# Binder notebook: a nanobody against a bacterial biotin/lipoyl-binding protein

The target is a biotin/lipoyl-binding protein from Bacteria, possibly one domain of the full protein.

Target sequence: MPGFIRKVLVVNGQTVKKGDRLAVLEAMKMEHALTAPFDGIVKQVFFKEGDRVGQDEIIVKLEAEAKKTT

Starting nanobody, the first current lead: EVQLVESGGGLVQAGDSLRLSCTASGRISSGADMAWFRQAPGKEREFVSVINWLSRSTDYADSVRGRFSISADSAKNTVYLQMNSLKPEDTAVYYCAVREFVLGLNTNAEKLFEHWGQGTQVTVSS

Predicted starting complex, target first:
Amino acid sequence: MPGFIRKVLVVNGQTVKKGDRLAVLEAMKMEHALTAPFDGIVKQVFFKEGDRVGQDEIIVKLEAEAKKTT
Amino acid sequence: EVQLVESGGGLVQAGDSLRLSCTASGRISSGADMAWFRQAPGKEREFVSVINWLSRSTDYADSVRGRFSISADSAKNTVYLQMNSLKPEDTAVYYCAVREFVLGLNTNAEKLFEHWGQGTQVTVSS
Repeated sequence: MPGFIRKVLVVNGQTVKKGDRLAVLEAMKMEHALTAPFDGIVKQVFFKEGDRVGQDEIIVKLEAEAKKTT
Repeated sequence: EVQLVESGGGLVQAGDSLRLSCTASGRISSGADMAWFRQAPGKEREFVSVINWLSRSTDYADSVRGRFSISADSAKNTVYLQMNSLKPEDTAVYYCAVREFVLGLNTNAEKLFEHWGQGTQVTVSS
């Protein structure tokens, strides 16, 4: 189902941790927080606040932080 | 320069099980999604299942949920699709696909996947 962007909480290139909120969208009369499922870097944010988004559209692309072990 | 090679297809009878393999070579992001799609004769290619390489989170098309199981072996860079209780309507060419991790409302659409294997034929006879 289509929805739209309530908030965008990150920018391209931003480092994020697992659980960080990246965006908030409204779909089906509910707000949904899109959160990082792993530590990584925001590769691209494709929409801005107020934009309508379709169900087949990418909102945020993440790159995993592959080798942050000591 | 990711390459995906499917294997394990074949001819089986209804009710049988079959396991497909997809081996990846080249560089894949550790957070990538790996998926199976299938295309029956005369139909559009459709989503079957997806697994996230890092989190191991999975999803399935409703038509296969409960019968198919996706898994990954990171030591072998291989994703498997275990297909149980096969039906004639499962007959198709099965494709492996990969993309970088994305967040969205529905991320299982074919157009969102960047690299594809050549496909392996699965035929289920009655």

Structures and binding effects here are all computed estimates, and none has been tested by experiment.

## 1. S to K at position 30, L to R at position 103

Positions are counted sequentially along each chain. Two edits go into the starting nanobody: S to K at position 30, in CDR1, and L to R at position 103, in CDR3. The starting design has no reliable modelled pose, so what S30 and L103 touch on the target cannot be stated.

In silico, this pair should lower affinity for the target, and the current lead stays as it is. The variant has no trustworthy pose either. Both edits add positive charge, and R103 also replaces a nonpolar side chain, but the contacts give no basis for choosing a cause.

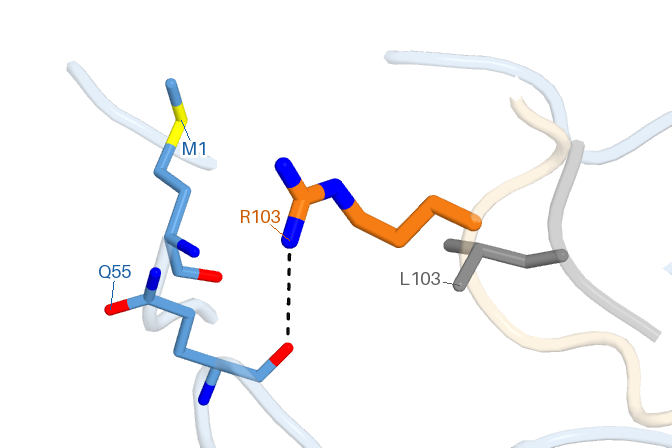
L to R at position 103, with the old side chain gray, the new one orange and target residues M1 and Q55 blue; the old binder is laid onto the new pose. Only one of the repeated predictions is pictured each time, with dashes for its possible hydrogen bonds; the description keeps to bonds found in a majority of the models.

## 2. N to R at position 106, T to I at position 107

Both edits sit side by side in CDR3 of the current lead, still the starting nanobody. The old contacts of N106 and T107 remain unknown for lack of a dependable pose.

Where N106 becomes R and T107 becomes I, this binder's predicted affinity is about preserved, so the edits are not carried forward. This variant does yield a usable pose: R106 lies against the target's Q55, and I107 against its D56. These contacts come with no predicted gain, and the lead offers no contacts to compare them with.

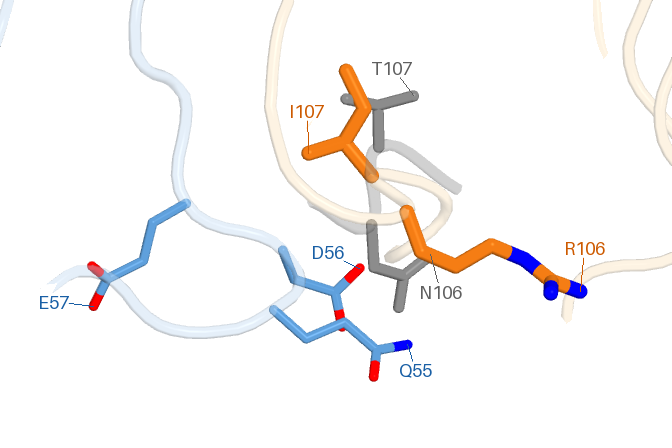
N to R at position 106 and T to I at position 107, with target residues Q55, D56 and E57.

## 3. L to Y at position 105, T to Y at position 107

Two aromatic side chains enter CDR3 of the same lead: L to Y at position 105 and T to Y at position 107. Again, the old residues have no dependable contacts to report.

Under this pair of edits, predicted binding to the target is worse, and the current lead stands. The new pose is also unreliable, so the contacts do not explain the result. Tyrosine is larger than either residue it replaces, but whether size is the problem remains open.

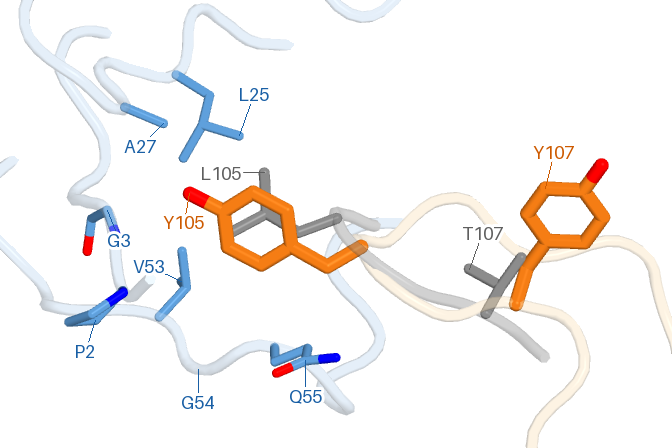
L to Y at position 105 and T to Y at position 107, with target residues P2, G3, L25, A27, V53, G54 and Q55.

## 4. S to D at position 29

A single edit in CDR1 changes S to D at position 29. It swaps a small, neutral polar side chain for an acidic one. The contacts of S29 in the current lead are not known.

Under the S29D variant, interaction with the target is predicted to be favoured, and this variant becomes the current lead. The complex now has a usable pose. The D29 side chain hydrogen-bonds to the backbone of the target's A64 and lies against E63. E63 is also acidic, so that proximity is probably a cost; the hydrogen bond is the likelier source of the gain.

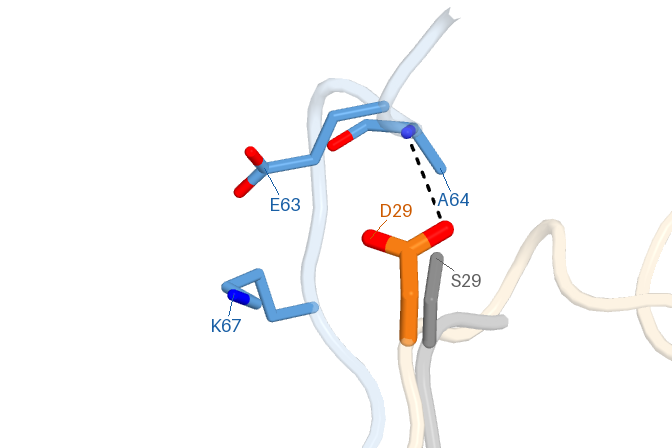
S to D at position 29, with target residues E63, A64 and K67.

## 5. L to W at position 103, L to T at position 105

Two leucines in CDR3 change: L to W at position 103 and L to T at position 105. In the current lead, L103 sits among the target's L22, L34 and V60, and its backbone hydrogen-bonds with that of I59 and V60. L105 lies against L25 and Q55.

In silico, the pair should lower affinity for the target; the current lead is kept. W103 keeps the backbone bonds and still finds nonpolar neighbours in L25, L34 and I59. T105 moves to M1, V53 and the loop from G54 to E57, gaining hydrogen bonds but leaving L25. Elsewhere, the binder's E114 loses its salt bridge with the target's K61. A plausible reason is the lost nonpolar contact at 105, though the two edits cannot be separated.

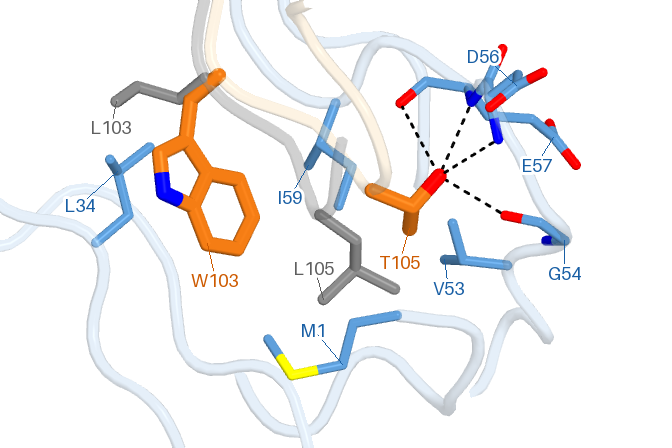
L to W at position 103 and L to T at position 105, with target residues M1, L34, V53, G54, D56, E57 and I59.

## 6. F to P at position 101, T to I at position 107

Both edits fall in CDR3: F to P at position 101 and T to I at position 107. F101 rests on the target's P37, F38 and L62, and its backbone hydrogen-bonds with that of L62. T107 has no lasting contact with the target.

Where both edits are made, this binder's predicted affinity climbs, and the variant becomes the current lead. P101 gives up P37 but keeps F38, L62 and the backbone bond. I107 now reaches D56, while L103 shifts from V60 towards P37 and L62. The added nonpolar contact at 107 may help, but the pair does not show which edit matters more.

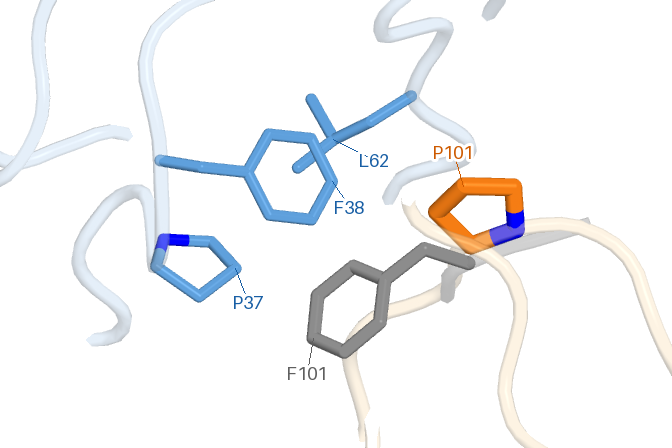
F to P at position 101, with target residues P37, F38 and L62.

## 7. D to F at position 29, N to I at position 52

One edit is in CDR1, D to F at position 29, and one in CDR2, N to I at position 52. D29 hydrogen-bonds through its side chain to the backbone of the target's A64, with E63 close by. N52 only grazes F38.

Under this pair, predicted binding to the target is much worse, and the current lead stays. Neither F29 nor I52 keeps a steady contact with the target, and P101 also pulls away from L62. Phenylalanine has no polar group in its side chain to replace the hydrogen bond of D29, a likely part of the loss.

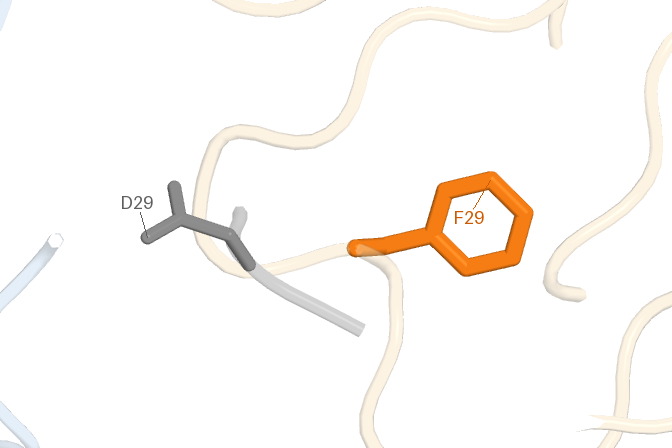
D to F at position 29, with the old binder laid onto the new pose; no target residue is close enough to be drawn.

## 8. P to S at position 101

This single CDR3 edit changes P to S at position 101. In the current lead, P101 lies against the target's F38 and L62, and its backbone hydrogen-bonds with that of L62.

Under the P101S variant, interaction with the target is predicted to be disfavoured, so P101 is retained. S101 keeps F38 and the backbone bond but no longer rests on L62. I107 and L112 also leave D56. The smaller, polar serine probably offers the nonpolar L62 less than proline does. With only one edit made, the loss belongs to this position.

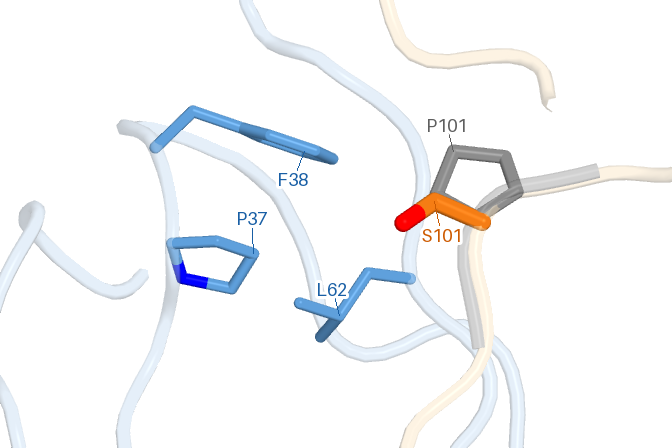
P to S at position 101, with target residues P37, F38 and L62.

## 9. G to P at position 31, L to G at position 112

The edits are G to P at position 31, in CDR1, and L to G at position 112, in CDR3. G31 comes only marginally near the target's F38 and A64. L112 lies against D56 and I58.

In silico, this combination should lower affinity for the target by a wide margin, and the current lead is unchanged. P31 gains a firmer contact with F38, but G112, with no side chain to offer, has only a faint touch on I58. D29 also loses its bond to A64, and L54 its contact with F38. The loss of the leucine side chain is one likely contributor; the share due to P31 is unknown.

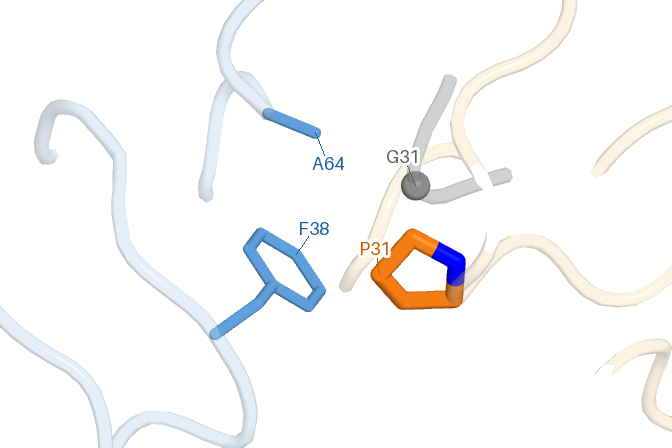
G to P at position 31, with target residues F38 and A64.

## 10. G to Q at position 26, N to D at position 106

Here G becomes Q at position 26 in CDR1, and N becomes D at position 106 in CDR3. G26 has no steady contact with the target. N106 sits against the target's Q55, and its backbone hydrogen-bonds with that of D56.

Where these edits are made, this binder's predicted affinity slips a long way, and the current lead holds. D106 stays beside Q55 but loses the backbone bond with D56. Q26 touches nothing, yet D29 loses its contacts at E63 and A64. Bringing a second negative charge near D56 is plausibly unfavourable, though G26Q may share the blame.

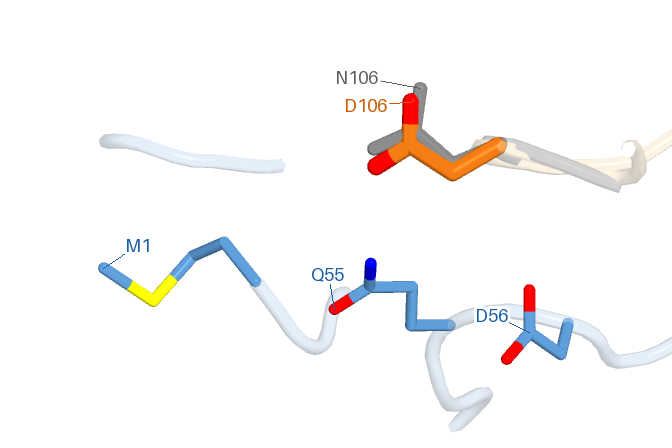
N to D at position 106, with target residues M1, Q55 and D56.

## 11. G to L at position 26, S to N at position 30

Both edits are in CDR1: G to L at position 26 and S to N at position 30. G26 still makes no steady contact. S30 lies against the target's E65.

Under this pair, predicted binding to the target is far worse, and neither edit is carried forward. L26 finds no partner, and N30 leaves E65 for a marginal touch on A64. D29 again loses its contacts with E63 and A64. A side chain at 26 may disturb the loop that places D29, but the change at 30 could do so too.

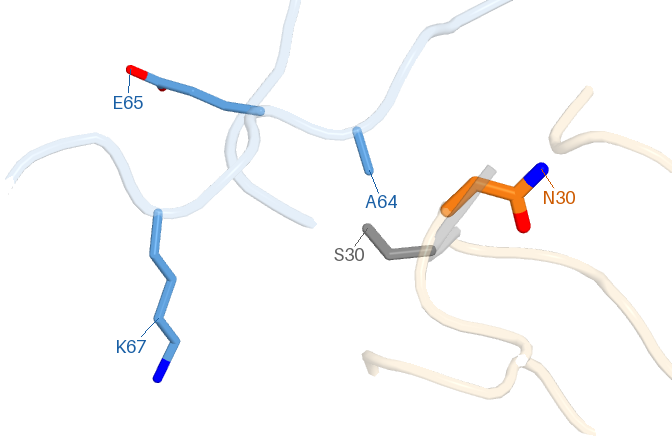
S to N at position 30, with target residues A64, E65 and K67.

## 12. G to V at position 26, R to Y at position 27

Two neighbours in CDR1 change: G to V at position 26 and R to Y at position 27. G26 has no steady target contact, and R27 only brushes the target's K67.

Under the variant carrying both, interaction with the target is predicted to be disfavoured, and the current lead remains. Neither V26 nor Y27 makes a steady contact, and D29 loses its place at E63 and A64. Since little direct contact existed at 26 or 27, the likelier harm is indirect, through D29.

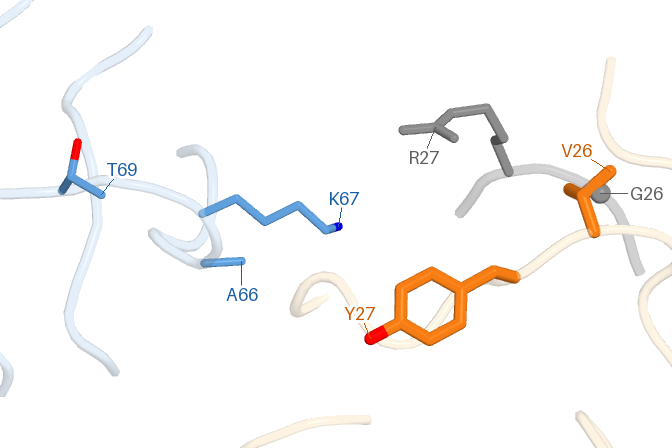
G to V at position 26 and R to Y at position 27, with target residues A66, K67 and T69.

## 13. L to V at position 54, N to R at position 108

The edits are L to V at position 54, in CDR2, and N to R at position 108, in CDR3. L54 rests on the target's F38. N108 has only a glancing contact with D56.

In silico, the two edits together should lower affinity for the target; the current lead stays. The shorter V54 no longer reaches F38, a likely part of the loss, and R108 makes no steady contact despite its charge being opposite to that of D56. D29 also leaves A64, and the binder's E100 loses a salt bridge with the target's K43.

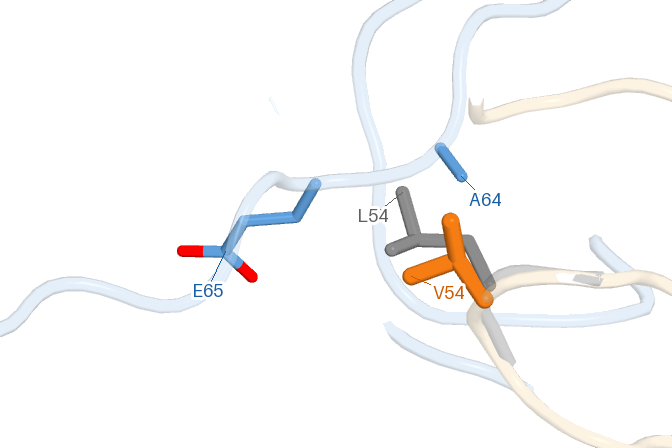
L to V at position 54, with the old binder laid onto the new pose and target residues A64 and E65.

## 14. A to F at position 109, L to N at position 112

Both edits are in CDR3: A to F at position 109 and L to N at position 112. A109 lies against the target's D56, and L112 against D56 and I58.

Where both are made, this binder's predicted affinity climbs, and the variant becomes the current lead. F109 stays on D56. N112 keeps I58, and its side chain now hydrogen-bonds to the backbone of D56. Nearby, L105 reaches H32 and I107 moves from D56 to I58. The new polar bond, which leucine could not form, is a likely contributor, but F109 may matter as well.

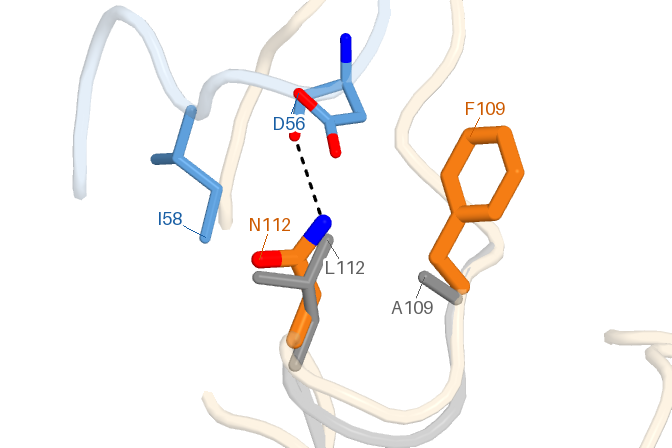
A to F at position 109 and L to N at position 112, with target residues D56 and I58.

## 15. N to H at position 106, N to Y at position 108

Two asparagines in CDR3 change: N to H at position 106 and N to Y at position 108. The backbone of N106 hydrogen-bonds with that of the target's Q55. N108 has no steady contact.

Under this pair, predicted binding to the target is better, and the variant becomes the current lead. H106 keeps the backbone bond and adds side-chain contact with Q55, perhaps through its larger ring. Y108 still touches nothing on the target, so any contribution from it is not visible in the contacts. N112 loses I58 along the way.

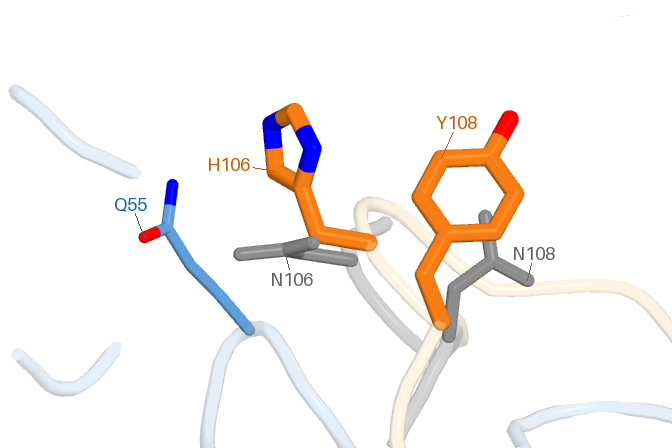
N to H at position 106 and N to Y at position 108, with target residue Q55.

## 16. N to L at position 52, I to R at position 107

The edits are N to L at position 52, in CDR2, and I to R at position 107, in CDR3. N52 skims the target's F38, while I107 nestles against D56, E57 and I58.

Under the variant with both edits, interaction with the target is predicted to be strongly disfavoured, and the current lead is kept. Neither L52 nor R107 holds a steady contact. Arginine might be expected to suit the acidic D56 and E57, but the model shows no such pairing. The loss of isoleucine's nonpolar contact is the likelier reason, with L52 not excluded.

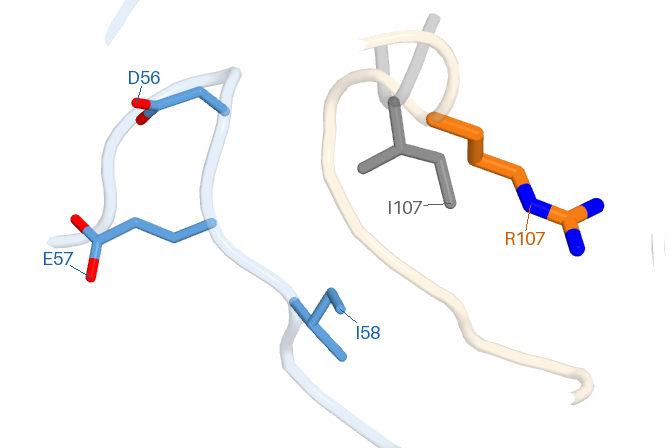
I to R at position 107, with target residues D56, E57 and I58.

## 17. S to P at position 30, L to S at position 105

S becomes P at position 30 in CDR1, and L becomes S at position 105 in CDR3. The side chain of S30 hydrogen-bonds to the backbone of the target's E65. L105 lies among L25, H32 and Q55.

In silico, this pair should greatly lower affinity for the target, and the current lead stays. P30 rests on A64 but cannot make the side-chain bond to E65. S105 keeps only faint contact with Q55, D56 and E57, losing L25 and H32. A new salt bridge between the binder's E100 and the target's K61 does not compensate. Serine is probably too small and polar for the place of L105, though both edits may cost.

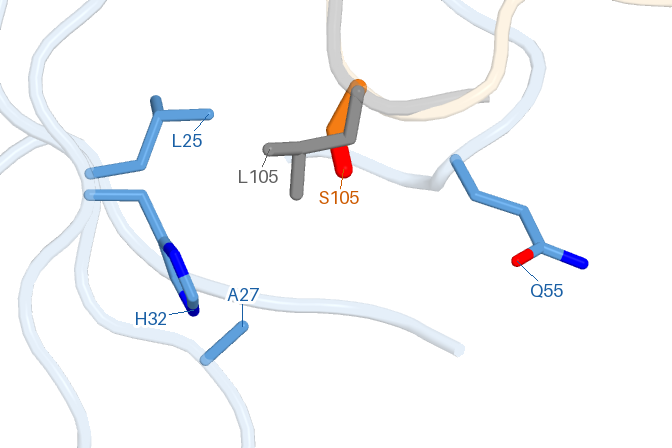
L to S at position 105, with target residues L25, A27, H32 and Q55.

## 18. D to S at position 29, P to F at position 101

Each edit restores a residue of the starting nanobody: D to S at position 29, in CDR1, and P to F at position 101, in CDR3. The D29 side chain hydrogen-bonds to the backbone of the target's A64. P101 lies against F38 and L62 and shares a backbone hydrogen bond with L62.

Where both are made, this binder's predicted affinity slips sharply, and the current lead is unchanged. F101 keeps all the contacts of P101 and adds P37, whereas S29 has no steady contact. The loss of D29 is therefore the more visible cause, though the pair does not isolate it.

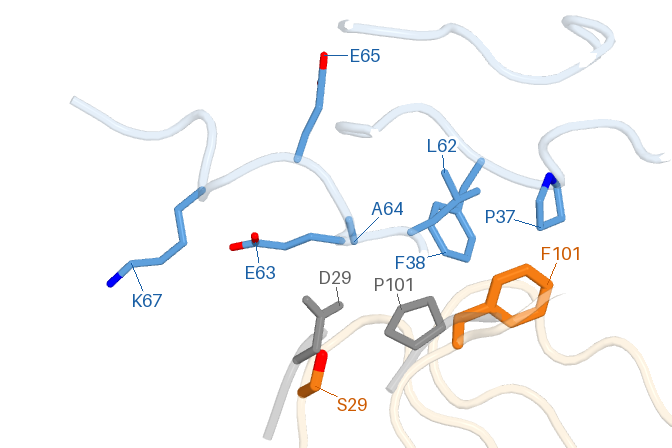
D to S at position 29 and P to F at position 101, with target residues P37, F38, L62, E63, A64, E65 and K67.

## 19. D to N at position 29

This single CDR1 edit, D to N at position 29, keeps the side chain's size nearly the same but removes its negative charge. D29 hydrogen-bonds through its side chain to the backbone of the target's A64 and lies against that residue.

Under this edit, predicted binding to the target is far worse, and D29 is retained. N29 has no steady contact, and the binder's E100 gives up its salt bridge with K43. Asparagine can also hydrogen-bond, so the loss suggests that the negative charge of aspartate matters here.

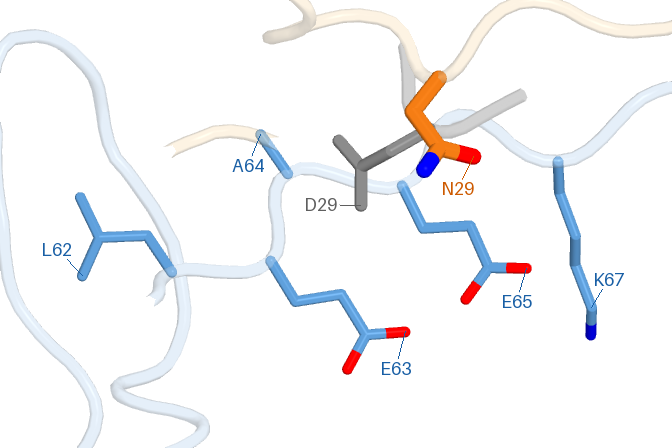
D to N at position 29, with target residues L62, E63, A64, E65 and K67.

## The final lead

The overall best is the variant from section 15. It differs from the starting nanobody by S29D, F101P, N106H, T107I, N108Y, A109F and L112N, and its predicted binding is far better than the start's.

Final sequence: EVQLVESGGGLVQAGDSLRLSCTASGRIDSGADMAWFRQAPGKEREFVSVINWLSRSTDYADSVRGRFSISADSAKNTVYLQMNSLKPEDTAVYYCAVREPVLGLHIYFEKNFEHWGQGTQVTVSS

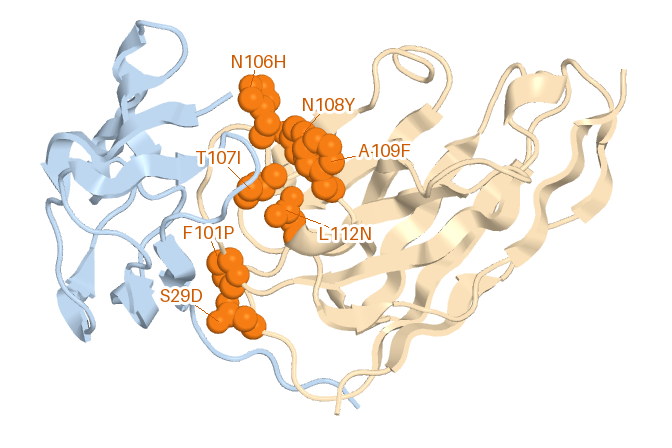
The whole final complex, with the target pale blue, the binder pale orange and the side chains that differ from the start as orange spheres.

## What this target wants from a binder

The predictions favor a mostly nonpolar CDR3 flanked by a few well-placed polar contacts. The clearest position is 29 in CDR1. Aspartate there gains on its own, and changing it to asparagine alone costs heavily; its side chain bonds to the backbone of the target's A64. Phenylalanine and serine also fare badly there, each alongside another edit.

At 101, proline is favored over serine in a direct comparison, resting on F38 and L62. Its advantage over phenylalanine is less certain. Leucine at 103 and 105 fills nonpolar ground around L22, L25 and L34, and no replacement tried at either position helps, though all were made in pairs. Isoleucine at 107 suits the stretch from D56 to I58 better than arginine appears to, again without isolation.

Polar side chains have their places too. Asparagine at 112 can bond to the backbone of D56, and histidine at 106 sits well against Q55; both arrive in favorable pairs. Serine at 30 bonds to the backbone of E65, and leucine at 54 covers F38; the changes tried at either are all unfavorable, but never alone. In the final model, E100 and K111 also form salt bridges with the target's K43 and D56.

The predictions advise against removing the acid at 29, placing another acid at 106, or putting small polar residues at 105. They also advise caution at G26: it touches nothing, yet every variant that changes it loses the contacts of D29. A positive charge near D56 is no sure remedy, since arginine at 107 or 108 finds no steady partner there.